Target: cyclic nucleotide-binding protein from Actinomycetes

Target sequence: MPGGDKRKLTSTLTGYATFADCSKDDVAALVDAGGPFTLPAGWPLVQEGIPADACFVLTEGTALVFHQREQIAELGPGDLIGEMALLGGGQRRATVTSSSRVAGLRVEYDALRTLLSQRSALADAFRAVYDAHSD

Starting minibinder: DEEISEEFKKEALEFMKYITNYVDPKDPKLKEIFYKFQRKIHRIAMEVKDEEEQEKELIKVFLEFLEDFLKELKQ

Predicted starting complex, target first:
């Protein structure tokens, strides 16, 4: 894998408020656990009622959040997708669809759970987002 | 892929938005069909770097999904 893409992604993620309390090594491990993704406008990343098996971190573009046919939020660079099903006991019931071209990091839940068990600052960061969205 | 017009792609994307935002598949077979679609989207999003080729691959996967979806509804 080219080191430039993951190094740039690590640098970008480290600058977001979400990861402000994480070391660069923690963020690099997160990036290594997953891979970069891109998607054109209009495509679902996750769908309401369908099992979730990965988290995303957006670095470019916007996505819209729908619950029961109603747009309830807009996400952009620095935002997480899929953290609610990862950390919560209940399934999140929302569709997230790209509204522009998007890019970022995708990490499968299995790899992510292992990583979070090893790196408390990352675990705290993900929990903080989960807590904020649960309000 | 030369058989896919710009008008068809636009209409396919609109129909996809309707299905994915407004259909709640309760049937286990429909859930499996939707989950397979989600996994293929994710794979293409990570593996196909050329934007034009990525869009072509995504449209093909949607058409496969649509065929499966419509067959299951007829049962």
């Amino acid at each position: 894998m080219p080191g430039g893409d993951k190094r740039k992604l690590t640098s970008t993620l480290t600058g977001y408020a979400t990861f402000a309390d994480c070391s660069k090594d923690d963020v690099a491990a997160l990036v290594d656990a997953g891979g970069p993704f891109t998607l054109p406008a209009g495509w679902p990343l996750v769908q309401e009622g369908i099992p979730a098996d990965a988290c995303f971190v957006l670095t470019e573009g916007t996505a819209l959040v729908f619950h029961q046919r109603e747009q309830i939020a807009e996400l952009g660079p620095g935002d997480l997708i899929g953290e609610m099903a990862l950390l919560g006991g209940g399934q999140r019931r929302a569709t997230v669809t790209s509204s522009s071209r998007v890019a970022g990091l995708r990490v499968e839940y299995d790899a992510l759970r292992t990583l979070l068990s090893q790196r408390s600052a990352l675990a705290d960061a993900f929990r903080a987002v989960y807590d904020a969205h649960s309000d | 892929d030369e058989e896919i017009s710009e008008e068809f792609k636009k209409e396919a994307l609109e129909f996809m938005k309707y299905i994915t935002n407004y259909v709640d598949p309760k049937d286990p077979k429909l859930k499996e069909i939707f989950y397979k679609f989600q996994r293929k989207i994710h794979r293409i999003a990570m593996e196909v770097k050329d934007e034009e080729e990525q869009e072509k691959e995504l449209i093909k996967v949607f058409l496969e999904f649509l065929e499966d979806f419509l067959k299951e509804l007829k049962q």

All structures and outcomes here are computed predictions, and none has been confirmed by experiment.

## Mutant 1: position 54

Q: In the starting design, our first baseline, Gln54 on helix 3 hydrogen-bonds to target Thr38, including its backbone. What does p.Gln54Arg do?

A: Predicted affinity holds steady, so the baseline stays. Arginine rests against Thr38 without those hydrogen bonds, suggesting they are dispensable.

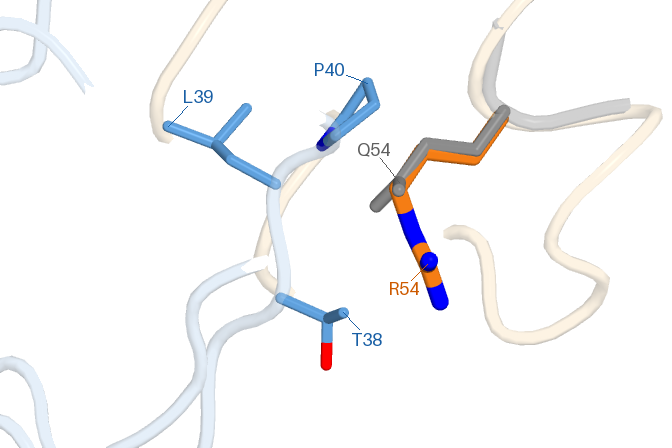
Substitution p.Gln54Arg near target Thr38, Leu39 and Pro40, with the old side chain gray, the new one orange and target residues blue. These views use one predicted model apiece and draw its polar contacts as dashes; a bond that most other predictions lack is treated as absent in the text.

## Mutant 2: position 22

Q: Binder Tyr22, on helix 1, lies against target Arg69. What follows from p.Tyr22Asn?

A: The modelled interface is about as good, and Tyr22 stays. Asparagine keeps the contact and adds a hydrogen bond to Arg69, perhaps offsetting the lost ring.

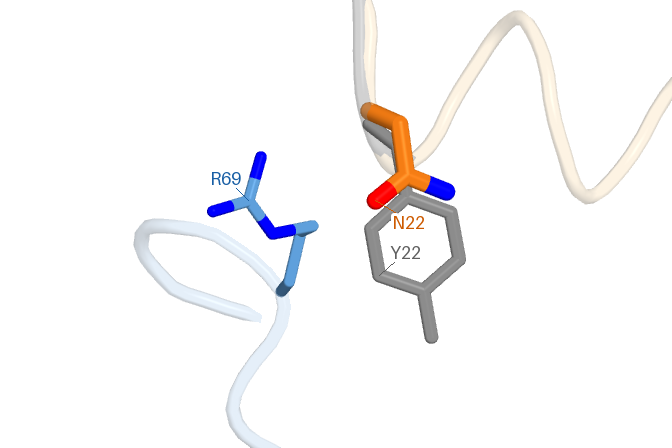
Substitution p.Tyr22Asn beside target Arg69.

## Mutant 3: positions 31, 34 and 45

Q: On binder helix 2, Lys31 hydrogen-bonds to the target's Gly49 backbone, Phe34 touches target Ile50, and Ala45 meets target Phe37 while bonding backbone to backbone with Thr38. How do p.Lys31Glu, p.Phe34Leu and p.Ala45Asn fare together?

A: Predicted affinity falls sharply, and the mutant is dropped. The binder cannot be placed reliably. Asparagine may crowd the close backbone approach, but any of the three could be responsible.

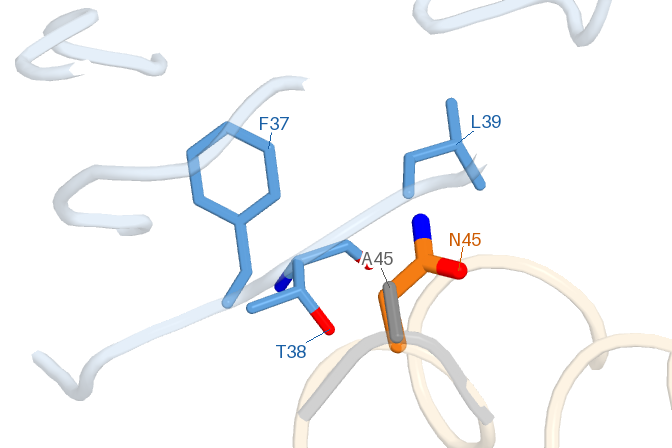
Substitution p.Ala45Asn near target Phe37, Thr38 and Leu39.

## Mutant 4: position 25

Q: Pro25, in a binder loop, only grazes target Ile50. What happens with p.Pro25Phe?

A: Predicted affinity rises, making this the new baseline. The ring covers target Gln47 and Ile50, probably burying surface that proline left exposed. Binder Thr20 gains a backbone hydrogen bond to Gln47, and binder Lys31 settles against Ile50 and Pro51.

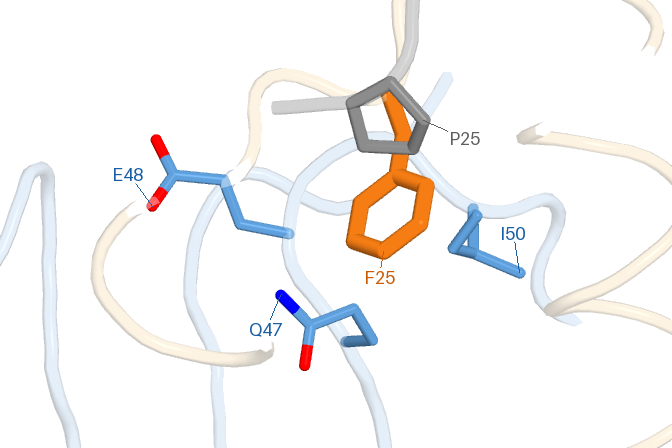
Substitution p.Pro25Phe near target Gln47, Glu48 and Ile50.

## Mutant 5: position 59

Q: Binder Ile59, on helix 3, contacts target Trp43. What is the effect of p.Ile59Leu?

A: Little changes in predicted affinity, and Ile59 remains. Leucine also touches Trp43, so either of these similarly sized nonpolar side chains seems to serve.

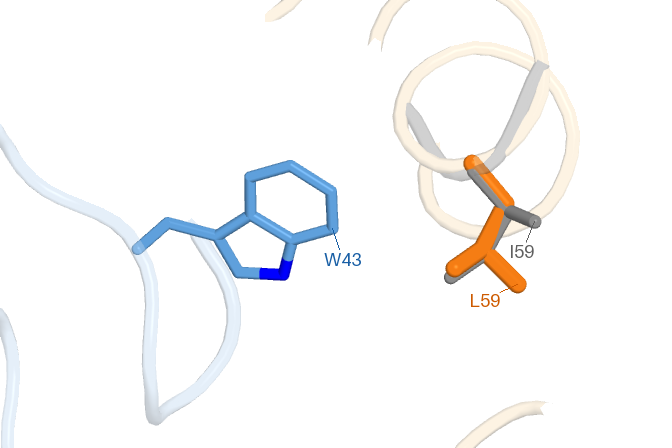
Substitution p.Ile59Leu beside target Trp43.

## Mutant 6: position 25

Q: The binder's Phe25 covers target Gln47 and Ile50. What does p.Phe25Gln do?

A: The modelled interface deteriorates, so Phe25 is kept. Glutamine finds no lasting contact, and although some neighbors gain contacts, binder Thr20 loses its bond to Gln47. A flexible polar side chain is probably a poor cover for Ile50.

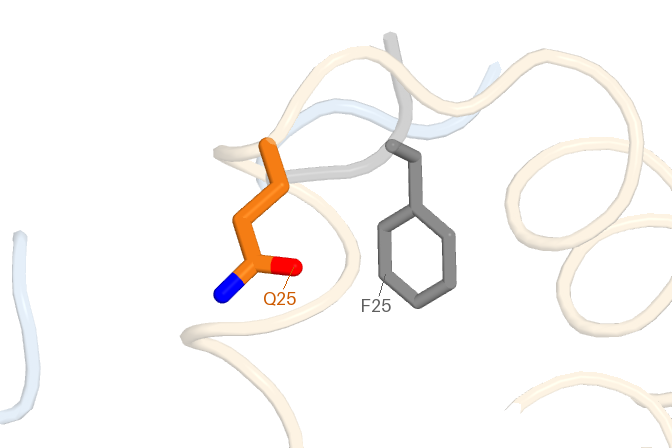
Substitution p.Phe25Gln, with the earlier binder overlaid on the new pose and no target residues drawn.

## Mutant 7: positions 16, 20 and 39

Q: Binder Met16 touches target Trp43 and Pro44, binder Thr20 meets Pro44 and Gln47, and binder Arg39 pairs with target Asp53. What comes of p.Met16Gln, p.Thr20Gln and p.Arg39Leu?

A: Predicted affinity falls, and none is retained. Gln16 keeps its contacts and hydrogen-bonds to the target's Gly42 backbone, Gln20 trades target Gln47 for Thr95, and Leu39 on the binder scarcely reaches Asp53. Added polarity beside Trp43 or the lost Gln47 bond could explain the decline, though neither is isolated.

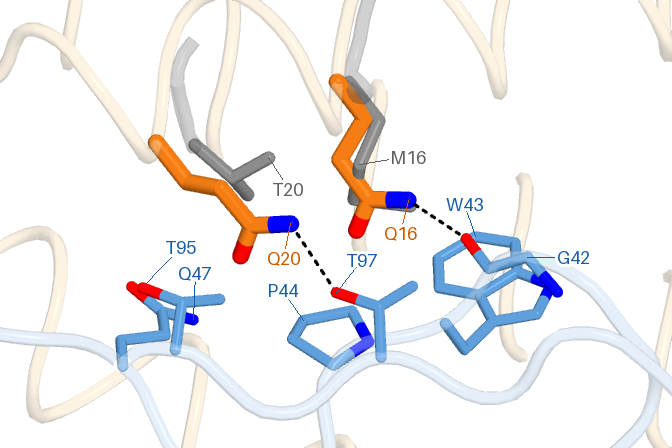
Substitutions p.Thr20Gln and p.Met16Gln near target Gly42, Trp43, Pro44, Gln47 and Thr95.

## Mutant 8: positions 16, 21 and 54

Q: Binder Met16 lies on target Trp43 and Pro44, binder Asn21 brushes target Phe66 and Arg69, and binder Gln54 bonds to target Thr38. How do p.Met16Leu, p.Asn21Met and p.Gln54Arg perform?

A: The modelled interface improves, and all three enter the baseline. Leu16 preserves the old contacts, Met21 packs properly against Phe66 and Arg69, and Arg54 leans on Thr38. The fuller nonpolar contact at 21 is a plausible contributor, but credit belongs to the combination.

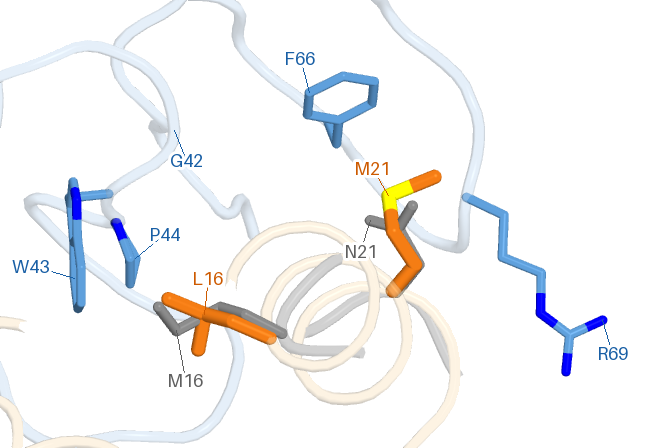
Substitutions p.Met16Leu and p.Asn21Met near target Trp43, Pro44, Phe66 and Arg69.

## Mutant 9: positions 13, 20 and 59

Q: Binder Leu13 and Ile59 both touch target Trp43, while binder Thr20 meets target Pro44 and Gln47. What results from p.Leu13Ala, p.Thr20Lys and p.Ile59Phe?

A: There is a large fall in predicted affinity, and the baseline stands. Ala13 no longer reaches Trp43, though Phe59 does, and Lys20 moves to target Phe66, Thr95 and Thr97. Uncovering Trp43 and leaving Gln47 may both contribute.

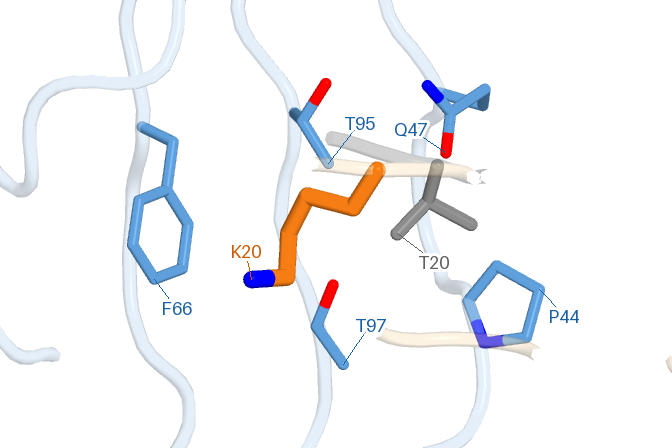
Substitution p.Thr20Lys among target Pro44, Gln47, Phe66, Thr95 and Thr97.

## Mutant 10: position 21

Q: Binder Met21 sits against target Phe66 and Arg69. What about p.Met21Leu?

A: Predicted affinity stays level, and Met21 is retained. Leucine touches the same residues, so the site appears to accept either nonpolar shape.

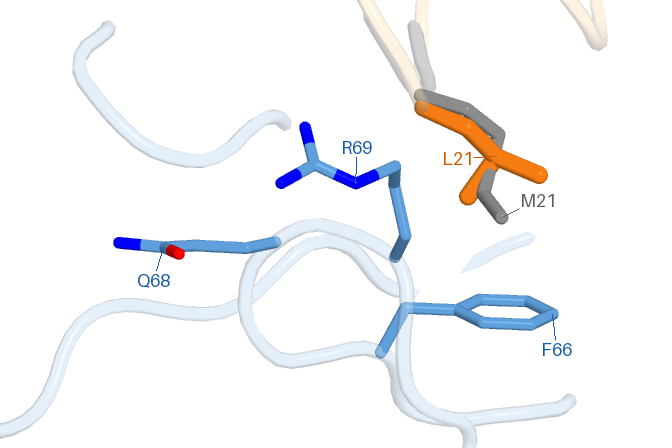
Substitution p.Met21Leu near target Phe66, Gln68 and Arg69.

## Mutant 11: position 41

Q: Binder Ile41, on helix 2, nestles among target Leu39, Trp43 and Pro44. What does p.Ile41Trp bring?

A: Predicted affinity falls, so Ile41 stays. Tryptophan keeps those partners and hydrogen-bonds to the Pro44 backbone, but binder Thr20, Lys31 and Ile59 lose contacts. Its bulk probably pushes the surrounding surfaces apart.

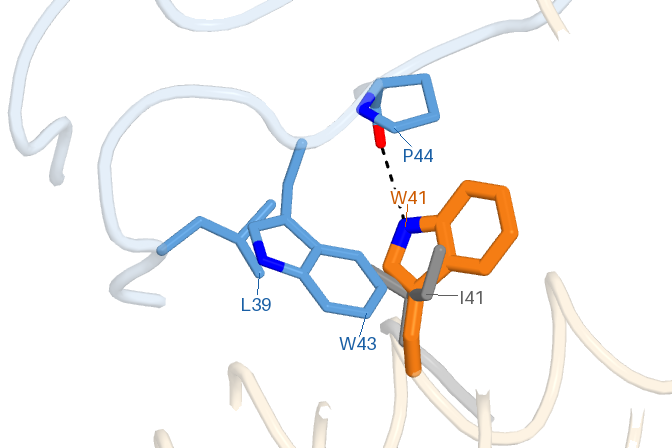
Substitution p.Ile41Trp among target Leu39, Trp43 and Pro44.

## Mutant 12: positions 22, 37 and 45

Q: Binder Tyr22 touches target Arg69, binder Phe37 touches target Trp43, and binder Ala45 lies against the target's Phe37–Leu39 strand. How do p.Tyr22Asp, p.Phe37Ser and p.Ala45Val fare?

A: The modelled interface deteriorates severely, and the mutant is set aside. No dependable binding arrangement emerges. Removing a ring from beside Trp43 and crowding the strand with branched valine are possible causes that this mutant cannot separate.

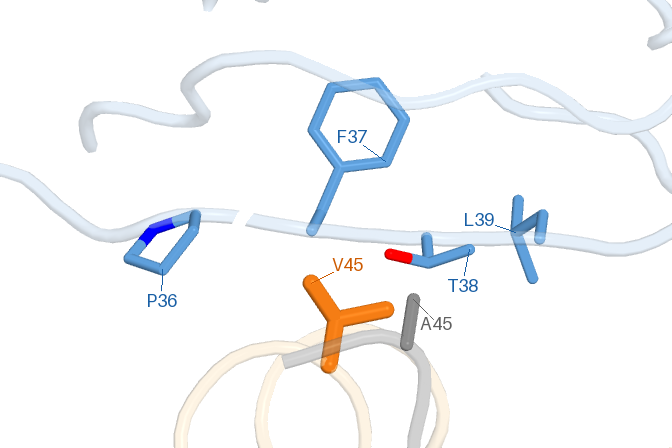
Substitution p.Ala45Val, overlaid on the earlier design's pose, near target Pro36, Phe37, Thr38 and Leu39.

## Mutant 13: position 39

Q: Binder Arg39, on helix 2, forms salt bridges with target Asp53 and Glu108 but sits near the positive Arg106. What does the charge reversal p.Arg39Glu do?

A: Predicted affinity is essentially unchanged, and Arg39 remains. Glutamate loses the bridges and sits near the similarly charged Asp53. The contacts do not explain this tolerance, though each charge meets some repulsion on this mixed patch.

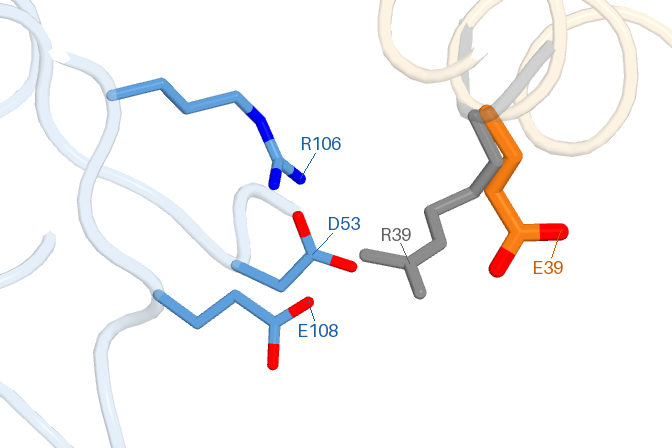
Substitution p.Arg39Glu near target Asp53, Arg106 and Glu108.

## Mutant 14: positions 13, 37 and 58

Q: Binder Leu13, Phe37 and Leu58, each from a different helix, converge on target Trp43. What follows from p.Leu13Gln, p.Phe37Glu and p.Leu58Met?

A: Predicted affinity falls steeply, leaving the baseline in place. Met58 keeps leucine's contacts, but Gln13 and Glu37 only skim Trp43. Together, the polar replacements probably disrupt the nonpolar pocket around its ring.

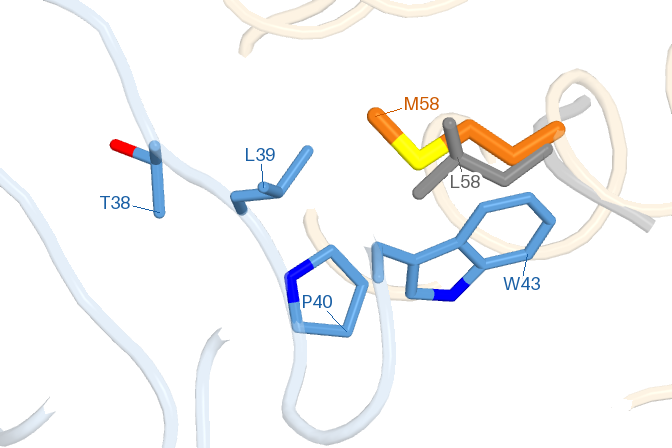
Substitution p.Leu58Met near target Thr38, Leu39, Pro40 and Trp43.

## Mutant 15: positions 25, 59 and 62

Q: Binder Phe25 covers target Gln47 and Ile50, while binder Ile59 and Phe62 contact target Trp43. What happens with p.Phe25Lys, p.Ile59Phe and p.Phe62Asn?

A: The modelled interface deteriorates, and nothing is carried forward. Lys25 keeps Ile50 but loses Gln47, Phe59 hardly meets Trp43, and Asn62 still touches it. Poorer nonpolar coverage at either site could be the cause.

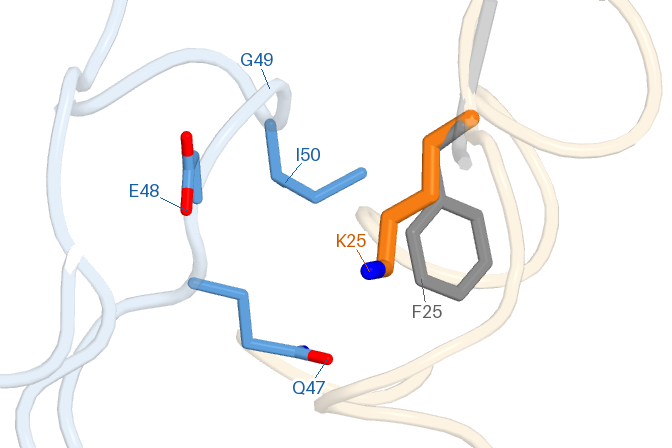
Substitution p.Phe25Lys near target Gln47, Glu48, Gly49 and Ile50.

## Mutant 16: position 45

Q: Binder Ala45 touches target Phe37 and Leu39, its backbone hydrogen-bonded to that of Thr38. What does p.Ala45Arg do alone?

A: Predicted affinity falls dramatically, so Ala45 stays. The binder has no trustworthy placement, as in the mutants containing asparagine or valine here. The backbones probably approach too closely to admit a larger side chain.

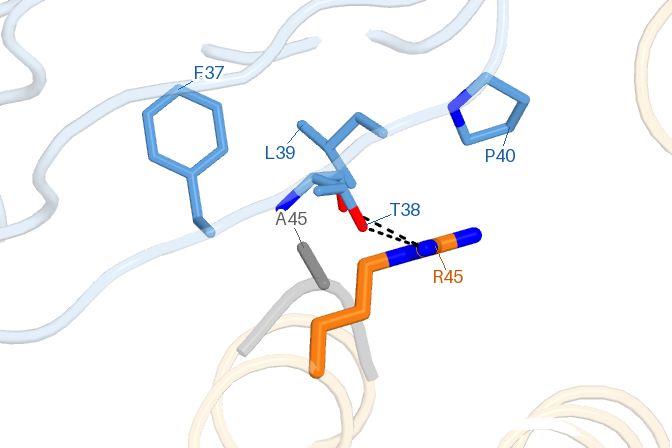
Substitution p.Ala45Arg near target Phe37, Thr38, Leu39 and Pro40.

## Mutant 17: position 34

Q: Binder Phe34, on helix 2, rests on target Gln47 and Ile50. What is the effect of p.Phe34Ser?

A: The modelled interface deteriorates greatly, and Phe34 is kept. Serine reaches only Ile50, binder Thr20 and Phe25 lose contacts with Gln47, and binder Lys31 loses its bond to target Gly49. The ring seems to support this whole group of contacts.

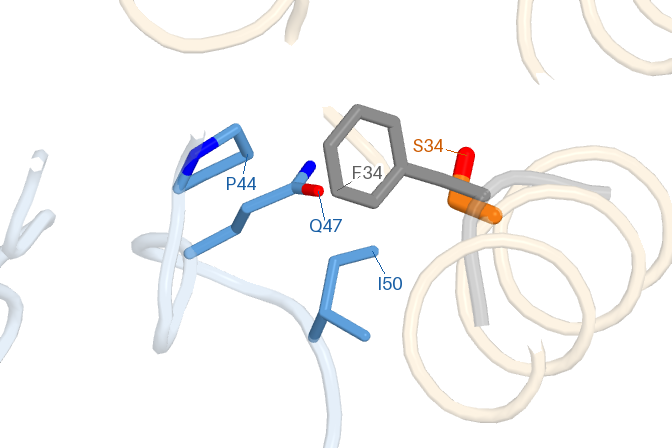
Substitution p.Phe34Ser near target Pro44, Gln47 and Ile50.

## Mutant 18: position 58

Q: Binder Leu58, on helix 3, fits against target Leu39, Pro40 and Trp43. What does p.Leu58Tyr do?

A: A large fall in predicted affinity leaves the baseline unchanged. Tyrosine keeps those partners and hydrogen-bonds to the target's Thr38 backbone, but binder Ile41 loses touch with Leu39 and Pro44. The larger ring probably displaces its neighbors.

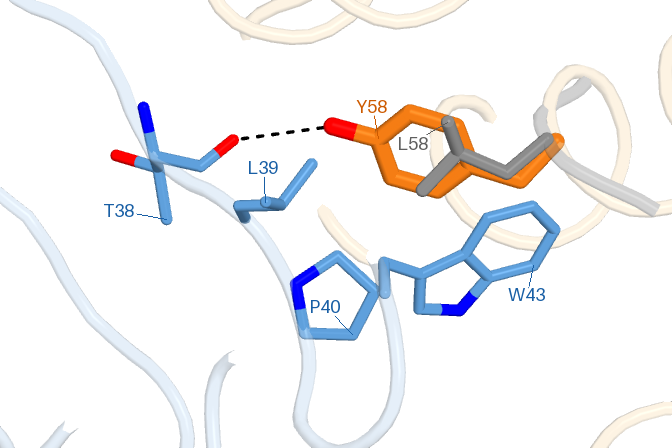
Substitution p.Leu58Tyr near target Thr38, Leu39, Pro40 and Trp43.

## What the target wants

The best design is mutant 8, which carries p.Met16Leu, p.Asn21Met, p.Pro25Phe and p.Gln54Arg. Its interface is modelled with confidence, and its predicted affinity exceeds that of the starting design.

Final sequence: DEEISEEFKKEALEFLKYITMYVDFKDPKLKEIFYKFQRKIHRIAMEVKDEEEREKELIKVFLEFLEDFLKELKQ

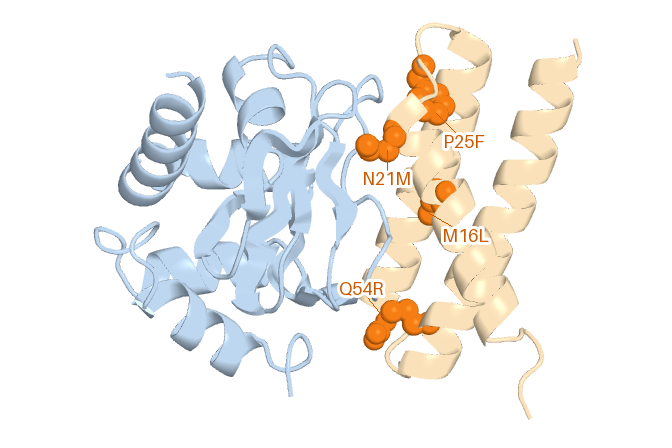
The whole final complex, with the target pale blue, the binder pale orange and side chains that differ from the start as orange spheres.

The predictions favor a snug nonpolar pocket around target Trp43, built from binder Leu13, Leu16, Phe37, Ile41, Leu58, Ile59 and Phe62. They also favor aromatic rings at binder positions 25 and 34 over target Gln47 and Ile50, and a small alanine at 45 where the backbones meet. Methionine or leucine suits binder position 21 beside target Phe66, while 22, 39 and 54 tolerate the single substitutions tried.

They disfavor bulky rings at binder positions 41 and 58, even when these add a hydrogen bond, along with glutamine at 25, serine at 34 and larger side chains at 45. Small or polar replacements in the Trp43 pocket also look best avoided, although that evidence comes only from combined substitutions.